Designing an antibody against a streptococcal chorismate mutase domain

A valine stood out in this site, a hydrophobic side chain sitting between the end of a helix and an acidic tail. The target was a chorismate mutase domain-containing protein from Streptococcus, and the binder was an antibody Fv. All structures and binding effects described here were predicted by computation, and none was measured in a laboratory.

Target sequence: MGLETIRQDINAVDRQLIALLEKRMVLVDQVAAYKQIHDVPVLDQEREAEVLRSVSQQIRHKAFEPAILELFKTIMAVSRRYQTEQIAVGSNDDEAY

Starting antibody: VH: EVKLQESGPSLVKPSQTLSLTCSVTGDSISSSTWSWIRQFPGNRLEYMGFVFDDGRIRYNPSLKSRISITRDTSKNQYYLDLNSVTTEDTAVYYCANLRRFYWGQGTTVTVSS VL: DIELTQSPATLSVTPGNSVSISCRASQSVYSPYFPPRLFWYQQKSHESPRLLIKYASKLASGIPSRFSGSGSGTDFTLSINSVETEDLAVYFCQQYQNGQLTFGGGTKLEIK

This is the structural model for those sequences.
């Protein structure tokens, strides 16, 4: 098994990751729209802690756990930044004159 | 009630730095997104930049080489520095929160020798 | 960048008549999950802008019902039914899409 074959297998896995990340970002867009309409904060610390606990419980190969948790922390941080930028202008609430 | 108030010099010489302060009362600047917007003679409005709730900054690309926006959460203030000004930077400068549509009164800055 | 073109630049109207102001975007402001982030402001002399319409068609709190907004995609309209003398102002559209924030050039409404 040569390095080129391993790289081809990684490329196939990456295509699946890209598709799943795009699906995740569609859902992040929907969450952002909800937060704009309902004036909900972007950060939910309890929810994010719960997600990381769930990820840790689902990991079968525990040697990979530090790397996978770091990736999920990054995914959530990027998602928060995206949401904050999406909702920077406009809300359902405004002050009357 | 949220209020925004711009402050700073009304006259700046060409090639100098224009420095403005926005003082916010009635809300924490770390709880929302805040902006600088200017209005030229002839009414044209231009977005200059955002400071987000986490302190990240987004600039209008047309100003990116000259602009700096910062904040001080302990004073509940955010700031605009615009370097190397010319007479074309003469405008009314507003601070604004465009999430809630709060605008300051605006401050007129004239760039003149 | 999404450019907004307002027309006309100036309107002159007799009180009681109706007017429409056009705002045309160089790219669509459509979003599948967000309402269109297209806003209308009124600015009277020596005042800061005042929000009239949000999300293309939603009347802002405290704004008289003679103001309305319509449109989608690239073409948006502010309408003032039965113009009153206090409506003397400059009117701006503004959009926020894909991290870009731009204003229209303004339409000055004059009362005859």
């Amino acid at each position: 098994m040569g390095l080129e074959t391993i790289r081809q297998d990684i490329n196939a896995v990456d295509r699946q990751l890209i598709a799943l990340l795009e699906k995740r970002m569609v859902l992040v867009d929907q969450v952002a729209a909800y937060k704009q309409i309902h004036d909900v904060p972007v950060l939910d610390q309890e929810r994010e802690a719960e997600v990381l606990r769930s990820v840790s419980q689902q990991i079968r190969h525990k040697a990979f756990e530090p790397a996978i948790l770091e990736l999920f922390k990054t995914i959530m941080a990027v998602s928060r930044r995206y949401q904050t930028e999406q909702i920077a202008v406009g809300s359902n609430d405004d002050e009357a004159y | 009630e949220v209020k925004l108030q711009e402050s700073g010099p009304s006259l700046v010489k060409p090639s100098q730095t224009l420095s403005l302060t926005c003082s916010v009362t009635g809300d924490s600047i770390s709880s929302s997104t805040w902006s600088w917007i200017r209005q030229f003679p002839g009414n044209r409005l231009e977005y200059m930049g955002f400071v987000f709730d986490d302190g990240r900054i987004r600039y209008n690309p047309s100003l990116k080489s000259r602009i700096s926006i910062t904040r001080d959460t302990s004073k509940n203030q955010y700031y605009l520095d615009l370097n190397s000004v010319t007479t074309e930077d003469t405008a009314v400068y507003y601070c604004a929160n465009l999430r809630r549509f709060y605008w300051g009164q605006g401050t007129t800055v004239t760039v003149s020798s | 960048d999404i450019e907004l073109t307002q027309s006309p630049a100036t309107l002159s109207v007799t009180p009681g008549n109706s007017v429409s102001i056009s705002c045309r975007a160089s790219q669509s402001v459509y979003s599948p999950y967000f309402p269109p982030r297209l806003f209308w402001y009124q600015q009277k002399s020596h005042e800061s802008p005042r929000l009239l319409i949000k999300y293309a068609s939603k009347l802002a709190s405290g704004i008289p019902s003679r103001f309305s907004g319509s449109g989608s995609g690239t073409d948006f309209t502010l309408s003032i039914n039965s113009v009153e003398t206090e409506d003397l102002a400059v009117y701006f559209c503004q959009q926020y899409q894909n991290g870009q924030l731009t204003f229209g050039g303004g339409t000055k409404l004059e009362i005859k």

HC and LC mark the antibody's heavy and light chains, each numbered sequentially, and residues with neither label belong to the target. At the start, that valine, Val89, lay against HC Phe50, HC Leu98, LC Phe39 and LC Tyr96. Each candidate was made from the best design so far, the baseline, and compared with it.

The LC Phe34 to Tyr variant was predicted to bind about as well as the baseline. This CDR-L1 ring had rested against Ala32, Ala33, Gln36, Gln86 and Ile87. Tyrosine added hydrogen bonds to the side chain and backbone of Asp29 but drew away from Gln36 and Ile87, perhaps an even trade. The mutation was not kept.

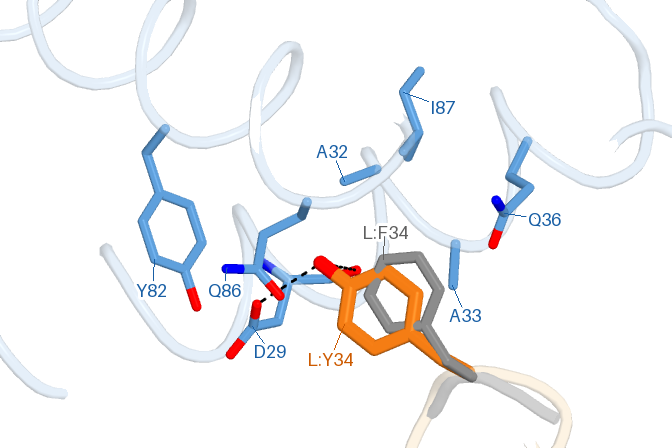
LC Phe34 to Tyr near Asp29, Ala33 and Gln86, with the old side chain gray, the new one orange and target residues blue. The close-ups each come from a single predicted structure, whose polar contacts are dashed; the discussion ignores those that don't recur across predictions.

Consider LC Ser61 to Lys. It left predicted binding about the same and was set aside. The serine, in CDR-L2, had hydrogen-bonded to Asp94 through its backbone. A positive charge might suit the acidic tail, but this lysine found no lasting partner.

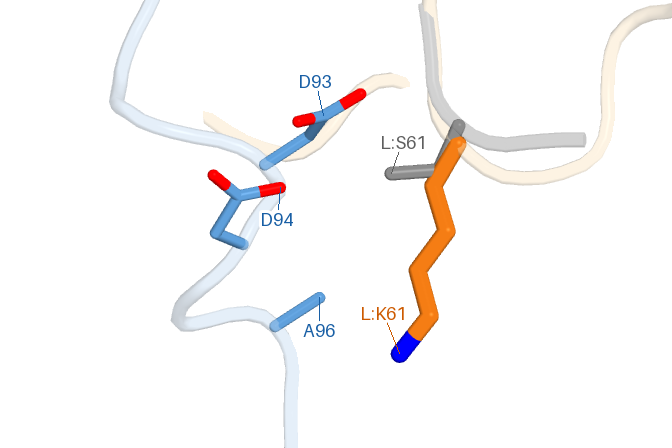
LC Ser61 to Lys beside Asp93, Asp94 and Ala96.

For HC Arg58 to Phe with HC Arg100 to Leu, the predicted outcome was a loss, and the baseline stayed. HC Arg58 in CDR-H2 had formed a salt bridge with Glu85, and HC Arg100 in CDR-H3 had paired with Asp39 and Asp93. The phenylalanine made no stable contact, and the leucine only grazed Asn92. Removing positive charge from an acidic surface probably explained the loss, though the two mutations could not be judged separately.

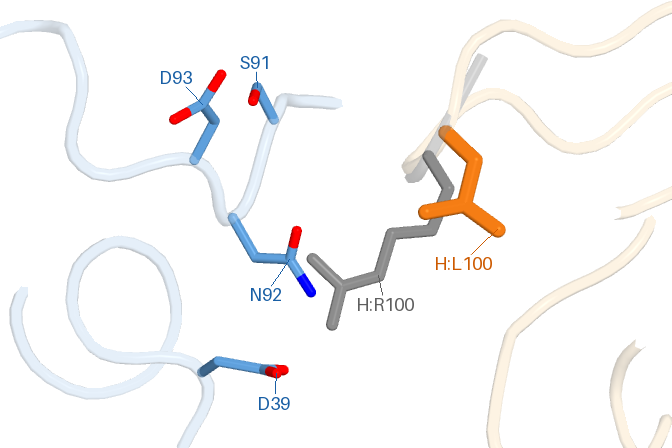
HC Arg100 to Leu with Asp39, Asn92 and Asp93.

With HC Phe52 to Tyr, LC Tyr33 to Phe and LC Arg37 to Glu, predicted binding worsened sharply, and the candidate was dropped. HC Phe52 had covered Thr84 and Glu85, LC Tyr33 had lain along Val26, Asp29 and Gln30, and LC Arg37 had hydrogen-bonded to Gln86. No reliable complex emerged, so the new contacts were unknown. The charge reversal was a plausible but unproven cause.

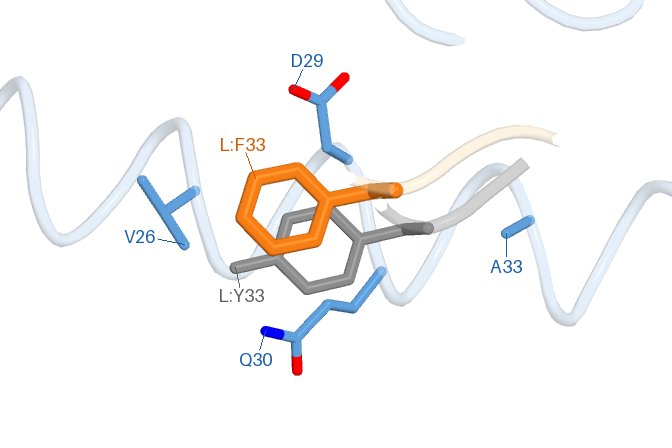
LC Tyr33 to Phe with Val26, Asp29, Gln30 and Ala33.

The variant combining HC Arg56 to Asp, LC Arg37 to His and LC Tyr96 to Ser was predicted to bind far worse and was discarded. It too could not be placed with confidence. HC Arg56 had paired with Glu85, despite the nearby positive charge of Arg81, so aspartate risked repelling a former partner. The other mutations removed the arginine that held Gln86 and the CDR-L3 ring that covered Ala88 and Val89. Any of these could have mattered.

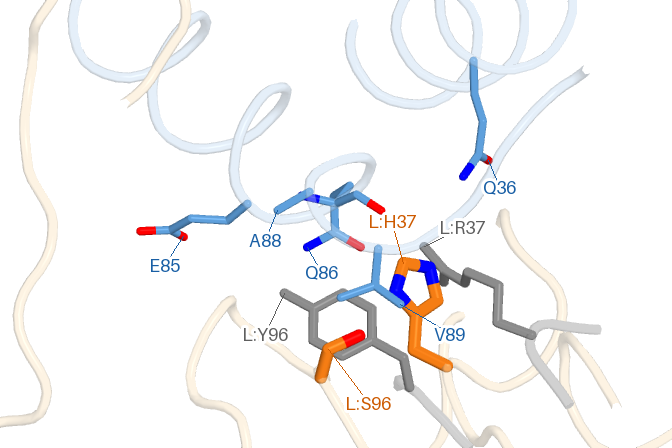
LC Tyr96 to Ser and LC Arg37 to His around Glu85, Gln86, Ala88 and Val89.

Now take HC Phe101 to Tyr together with LC Ser61 to Lys. The pair helped predicted binding and became the baseline. In CDR-H3, the phenylalanine had touched only Gly90, whereas tyrosine also reached Asp94 and hydrogen-bonded to the Ser91 backbone. The lysine now kept the backbone bond to Asp94 and formed a salt bridge with Glu95. Since lysine alone had been neutral, the tyrosine seemed to be needed, perhaps steadying the tail so that the lysine could engage it.

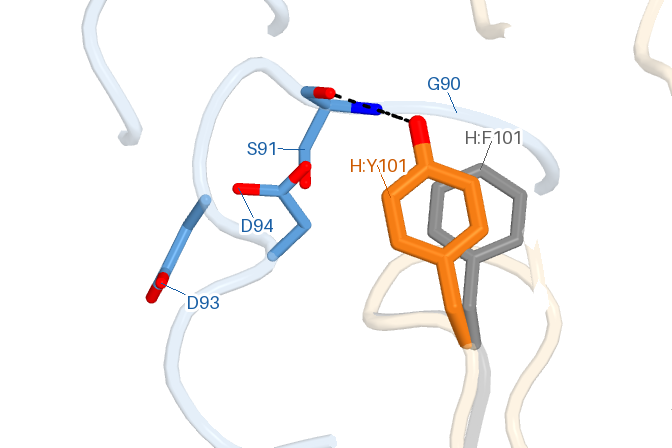
HC Phe101 to Tyr beside Gly90, Ser91, Asp93 and Asp94.

The computed outcome for HC Asp53 to Glu, HC Arg56 to Ser and HC Tyr101 to Phe was a loss, so none was adopted. HC position 53 merely exchanged a faint contact with Thr84 for one with Val42. Serine gave up the arginine's contacts with Arg81 and Glu85, and phenylalanine lost Asp94 and the Ser91 hydrogen bond. The result fitted a useful role for the tyrosine hydroxyl without isolating it.

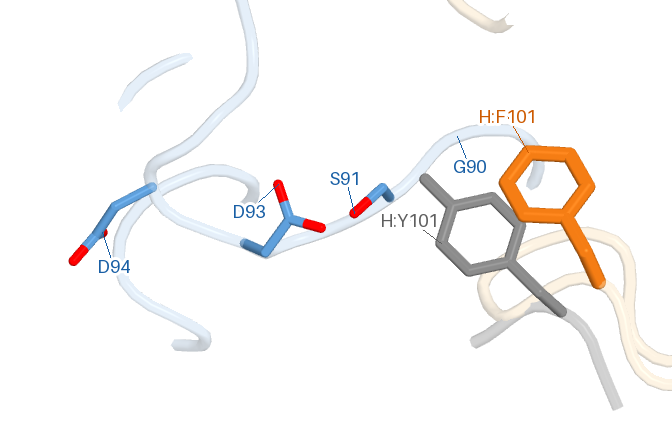
HC Tyr101 to Phe with Gly90, Ser91 and Asp94.

When HC Asp53 to His was paired with HC Tyr102 to Phe, predicted binding held, and the baseline remained. Histidine turned a glancing contact with Thr84 into packing and a hydrogen bond, while either CDR-H3 ring could lie against Tyr97. The added contact brought no evident benefit.

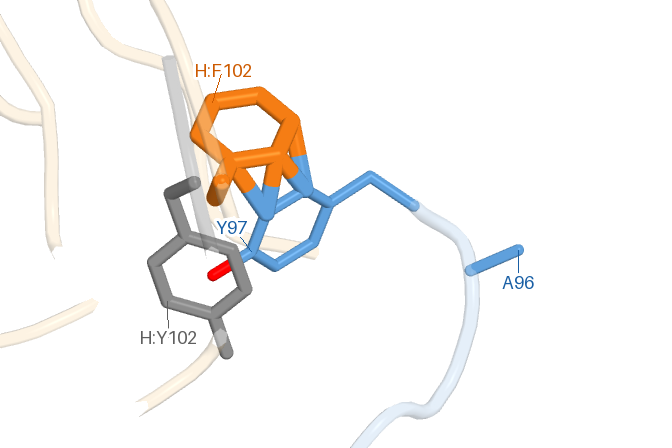
HC Tyr102 to Phe next to Ala96 and Tyr97.

The HC Asp53 to Gly variant was expected to bind about as well, and it was not retained. Removing this CDR-H2 side chain ended its light touch on Thr84. With glycine tolerated here, the position appeared to contribute little.

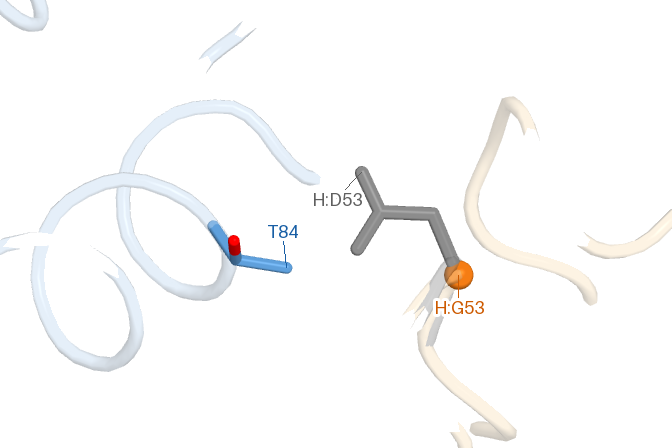
HC Asp53 to Gly near Thr84.

Let's turn to HC Phe52 to Val with LC Phe34 to Leu. They hurt predicted binding badly and were rejected. Valine kept Thr84 but lost the ring's contacts with Glu85 and Ala88. Leucine shifted toward Ile37, leaving Ala32, Gln86 and Ile87. Both replacements were hydrophobic, which suggested that the breadth of an aromatic ring mattered at one or both positions.

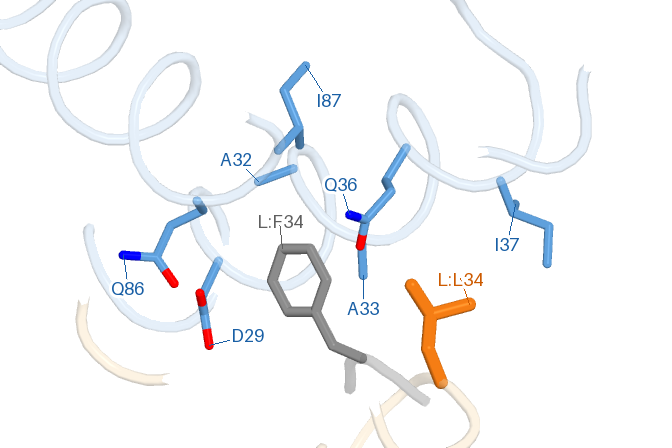
LC Phe34 to Leu among Ala33, Gln36, Ile37 and Ile87.

Against the baseline, LC Lys61 to Arg was a wash in predicted binding, so lysine stayed. Arginine reproduced the backbone bond to Asp94 and the salt bridge with Glu95. The tail seemed indifferent to which side chain supplied the charge.

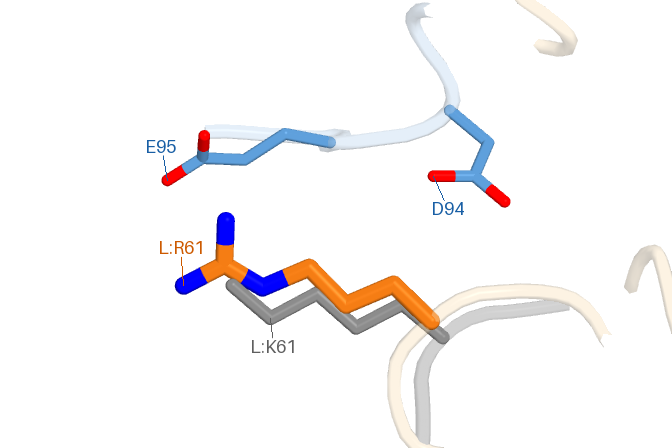
LC Lys61 to Arg with Asp94 and Glu95.

With LC Phe39 to Tyr, modelled binding held, and the mutation was left out. The CDR-L1 ring still covered Val89 and Gly90 and gained a hydrogen bond to the Val89 backbone. However, LC Phe34 lost Ile87, and LC Tyr55 lost Gln36 and Gly90, which may have cancelled the benefit.

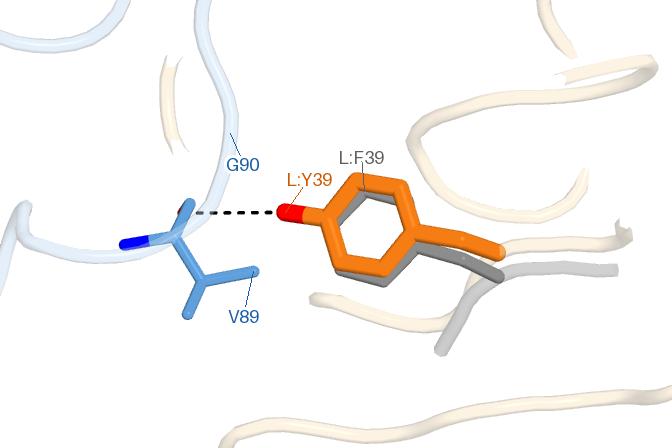
LC Phe39 to Tyr against Val89 and Gly90.

The LC Ser31 to Arg variant was predicted to bind better and became the new baseline. Serine in this CDR-L1 position had made no persistent contact. Arginine reached a salt bridge with Asp29 and a hydrogen bond with Tyr82, its length and charge apparently suiting both helices. Nearby, LC Pro35 settled against Gln36, although HC Arg99 lost its salt bridge with Asp39.

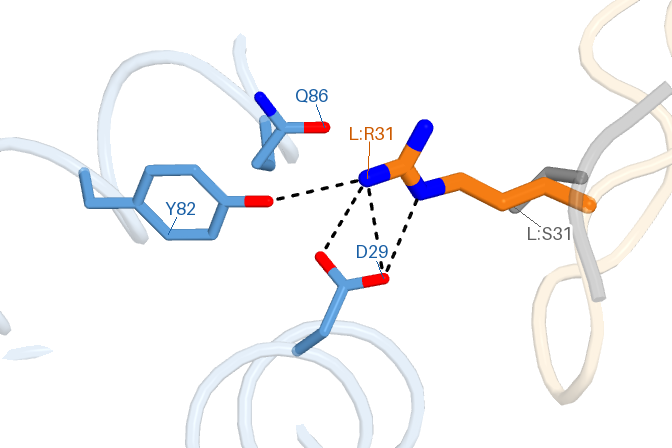
LC Ser31 to Arg with Asp29, Tyr82 and Gln86.

Consider HC Tyr101 to Phe with LC Tyr96 to Asp. The pair greatly hurt predicted binding, gave no trustworthy complex and was abandoned. HC Tyr101 had held the Ser91 backbone, while LC Tyr96 had bonded to the Glu85 backbone and covered Ala88 and Val89. Earlier designs had docked with HC Phe101, so suspicion fell mainly on the aspartate, a charge poorly suited to that hydrophobic patch.

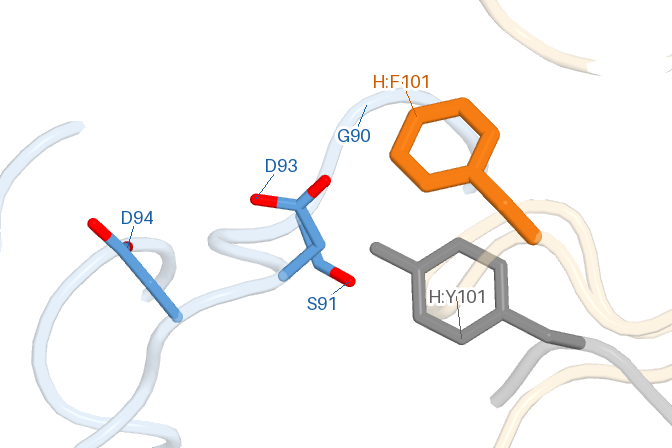
HC Tyr101 to Phe near Gly90, Ser91, Asp93 and Asp94.

The predicted outcome for LC Phe34 to Asp was a large loss, and the baseline stood. The ring had spread across Asp29, Ala32, Ala33 and Gln86, but aspartate scarcely reached Ala33. LC Arg31 also lost its bond to Tyr82. This single mutation showed that the position mattered, probably because a small acid left the alanines uncovered and put like charge near Asp29.

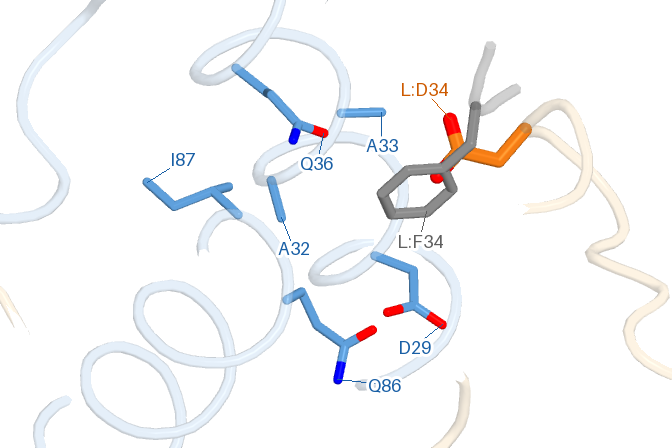
LC Phe34 to Asp with Asp29, Ala32, Ala33 and Gln86.

With HC Arg58 to Ile, HC Arg100 to Lys and LC Phe39 to Tyr, predicted binding fell steeply, and the candidate was dropped. Isoleucine touched Glu85 but could not form a salt bridge, lysine failed to hold Asp93, and tyrosine kept Val89 while losing Gly90. That tyrosine had been tolerated alone on an earlier baseline, so the arginine replacements were the likelier cause.

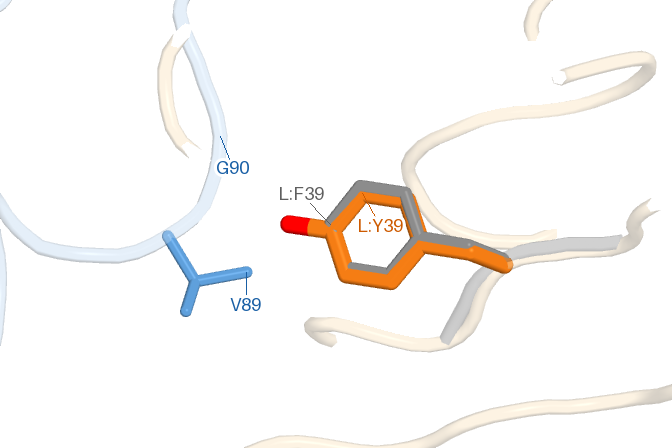
LC Phe39 to Tyr with Val89 and Gly90, the old binder superimposed on the new pose.

The variant carrying LC Phe34 to Tyr, LC Pro36 to Thr and LC Lys61 to His was predicted to bind better and replaced the baseline. Tyrosine preserved the ring's packing and added hydrogen bonds to Asp29. Histidine kept the backbone bond to Asp94 and lay against both Asp94 and Glu95, where lysine had by then lost its salt bridge. Neither proline nor threonine held a target contact, so any effect there was presumably on the shape of CDR-L1. Tyrosine alone had earlier been neutral, and no single mutation could be credited.

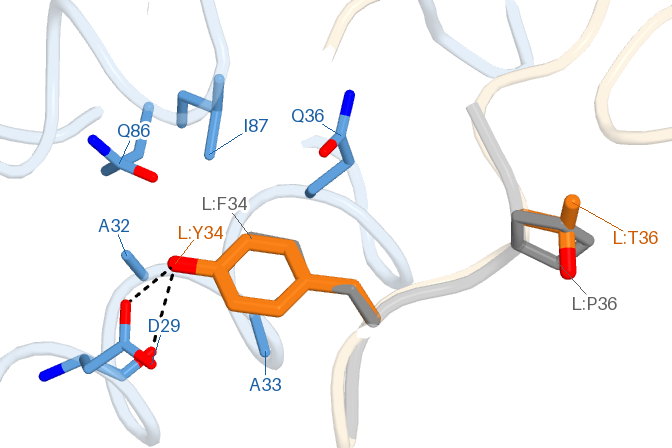
LC Phe34 to Tyr and LC Pro36 to Thr near Asp29, Ala33, Gln36 and Gln86.

That candidate was the best overall, with a confidently modelled interface and predicted binding far better than at the start. It carried HC Tyr101 and LC Arg31, Tyr34, Thr36 and His61.

Final antibody: VH: EVKLQESGPSLVKPSQTLSLTCSVTGDSISSSTWSWIRQFPGNRLEYMGFVFDDGRIRYNPSLKSRISITRDTSKNQYYLDLNSVTTEDTAVYYCANLRRYYWGQGTTVTVSS VL: DIELTQSPATLSVTPGNSVSISCRASQSVYRPYYPTRLFWYQQKSHESPRLLIKYASKLAHGIPSRFSGSGSGTDFTLSINSVETEDLAVYFCQQYQNGQLTFGGGTKLEIK

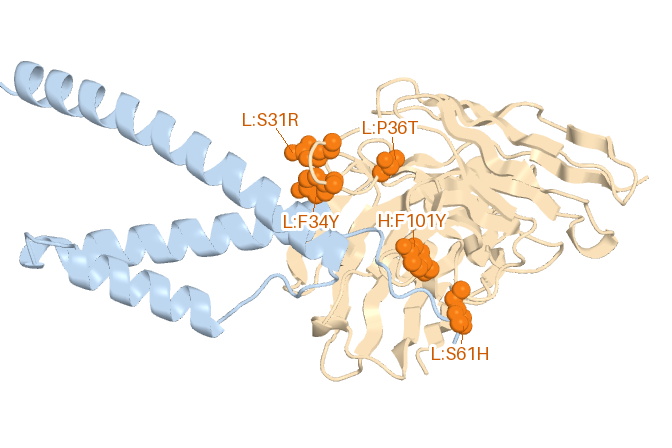
The whole final complex, with the target pale blue, the binder pale orange and side chains that differ from the start as orange spheres.

The predictions favored a hydrophobic, largely aromatic surround for Ala88, Val89 and Gly90, built from HC Phe50, HC Leu98, LC Phe39 and LC Tyr96. They also favored broad rings on the helices, with HC Phe52 over Thr84 and Glu85, and phenylalanine or tyrosine at LC position 34 over Ala32 and Ala33. The exposed backbone from Gln86 to Ser91 took hydrogen bonds from LC Arg37, HC Arg99 and HC Tyr101.

Around that core, the preferred designs met acidic residues with arginine: LC Arg31 at Asp29, HC Arg58 at Glu85 and HC Arg100 at Asp93. HC position 53 and LC position 61 were more permissive. The changes to avoid, judged mostly from combined mutations, were shrinking the interface rings, replacing the contacting arginines, and placing acidic side chains against this already acidic site.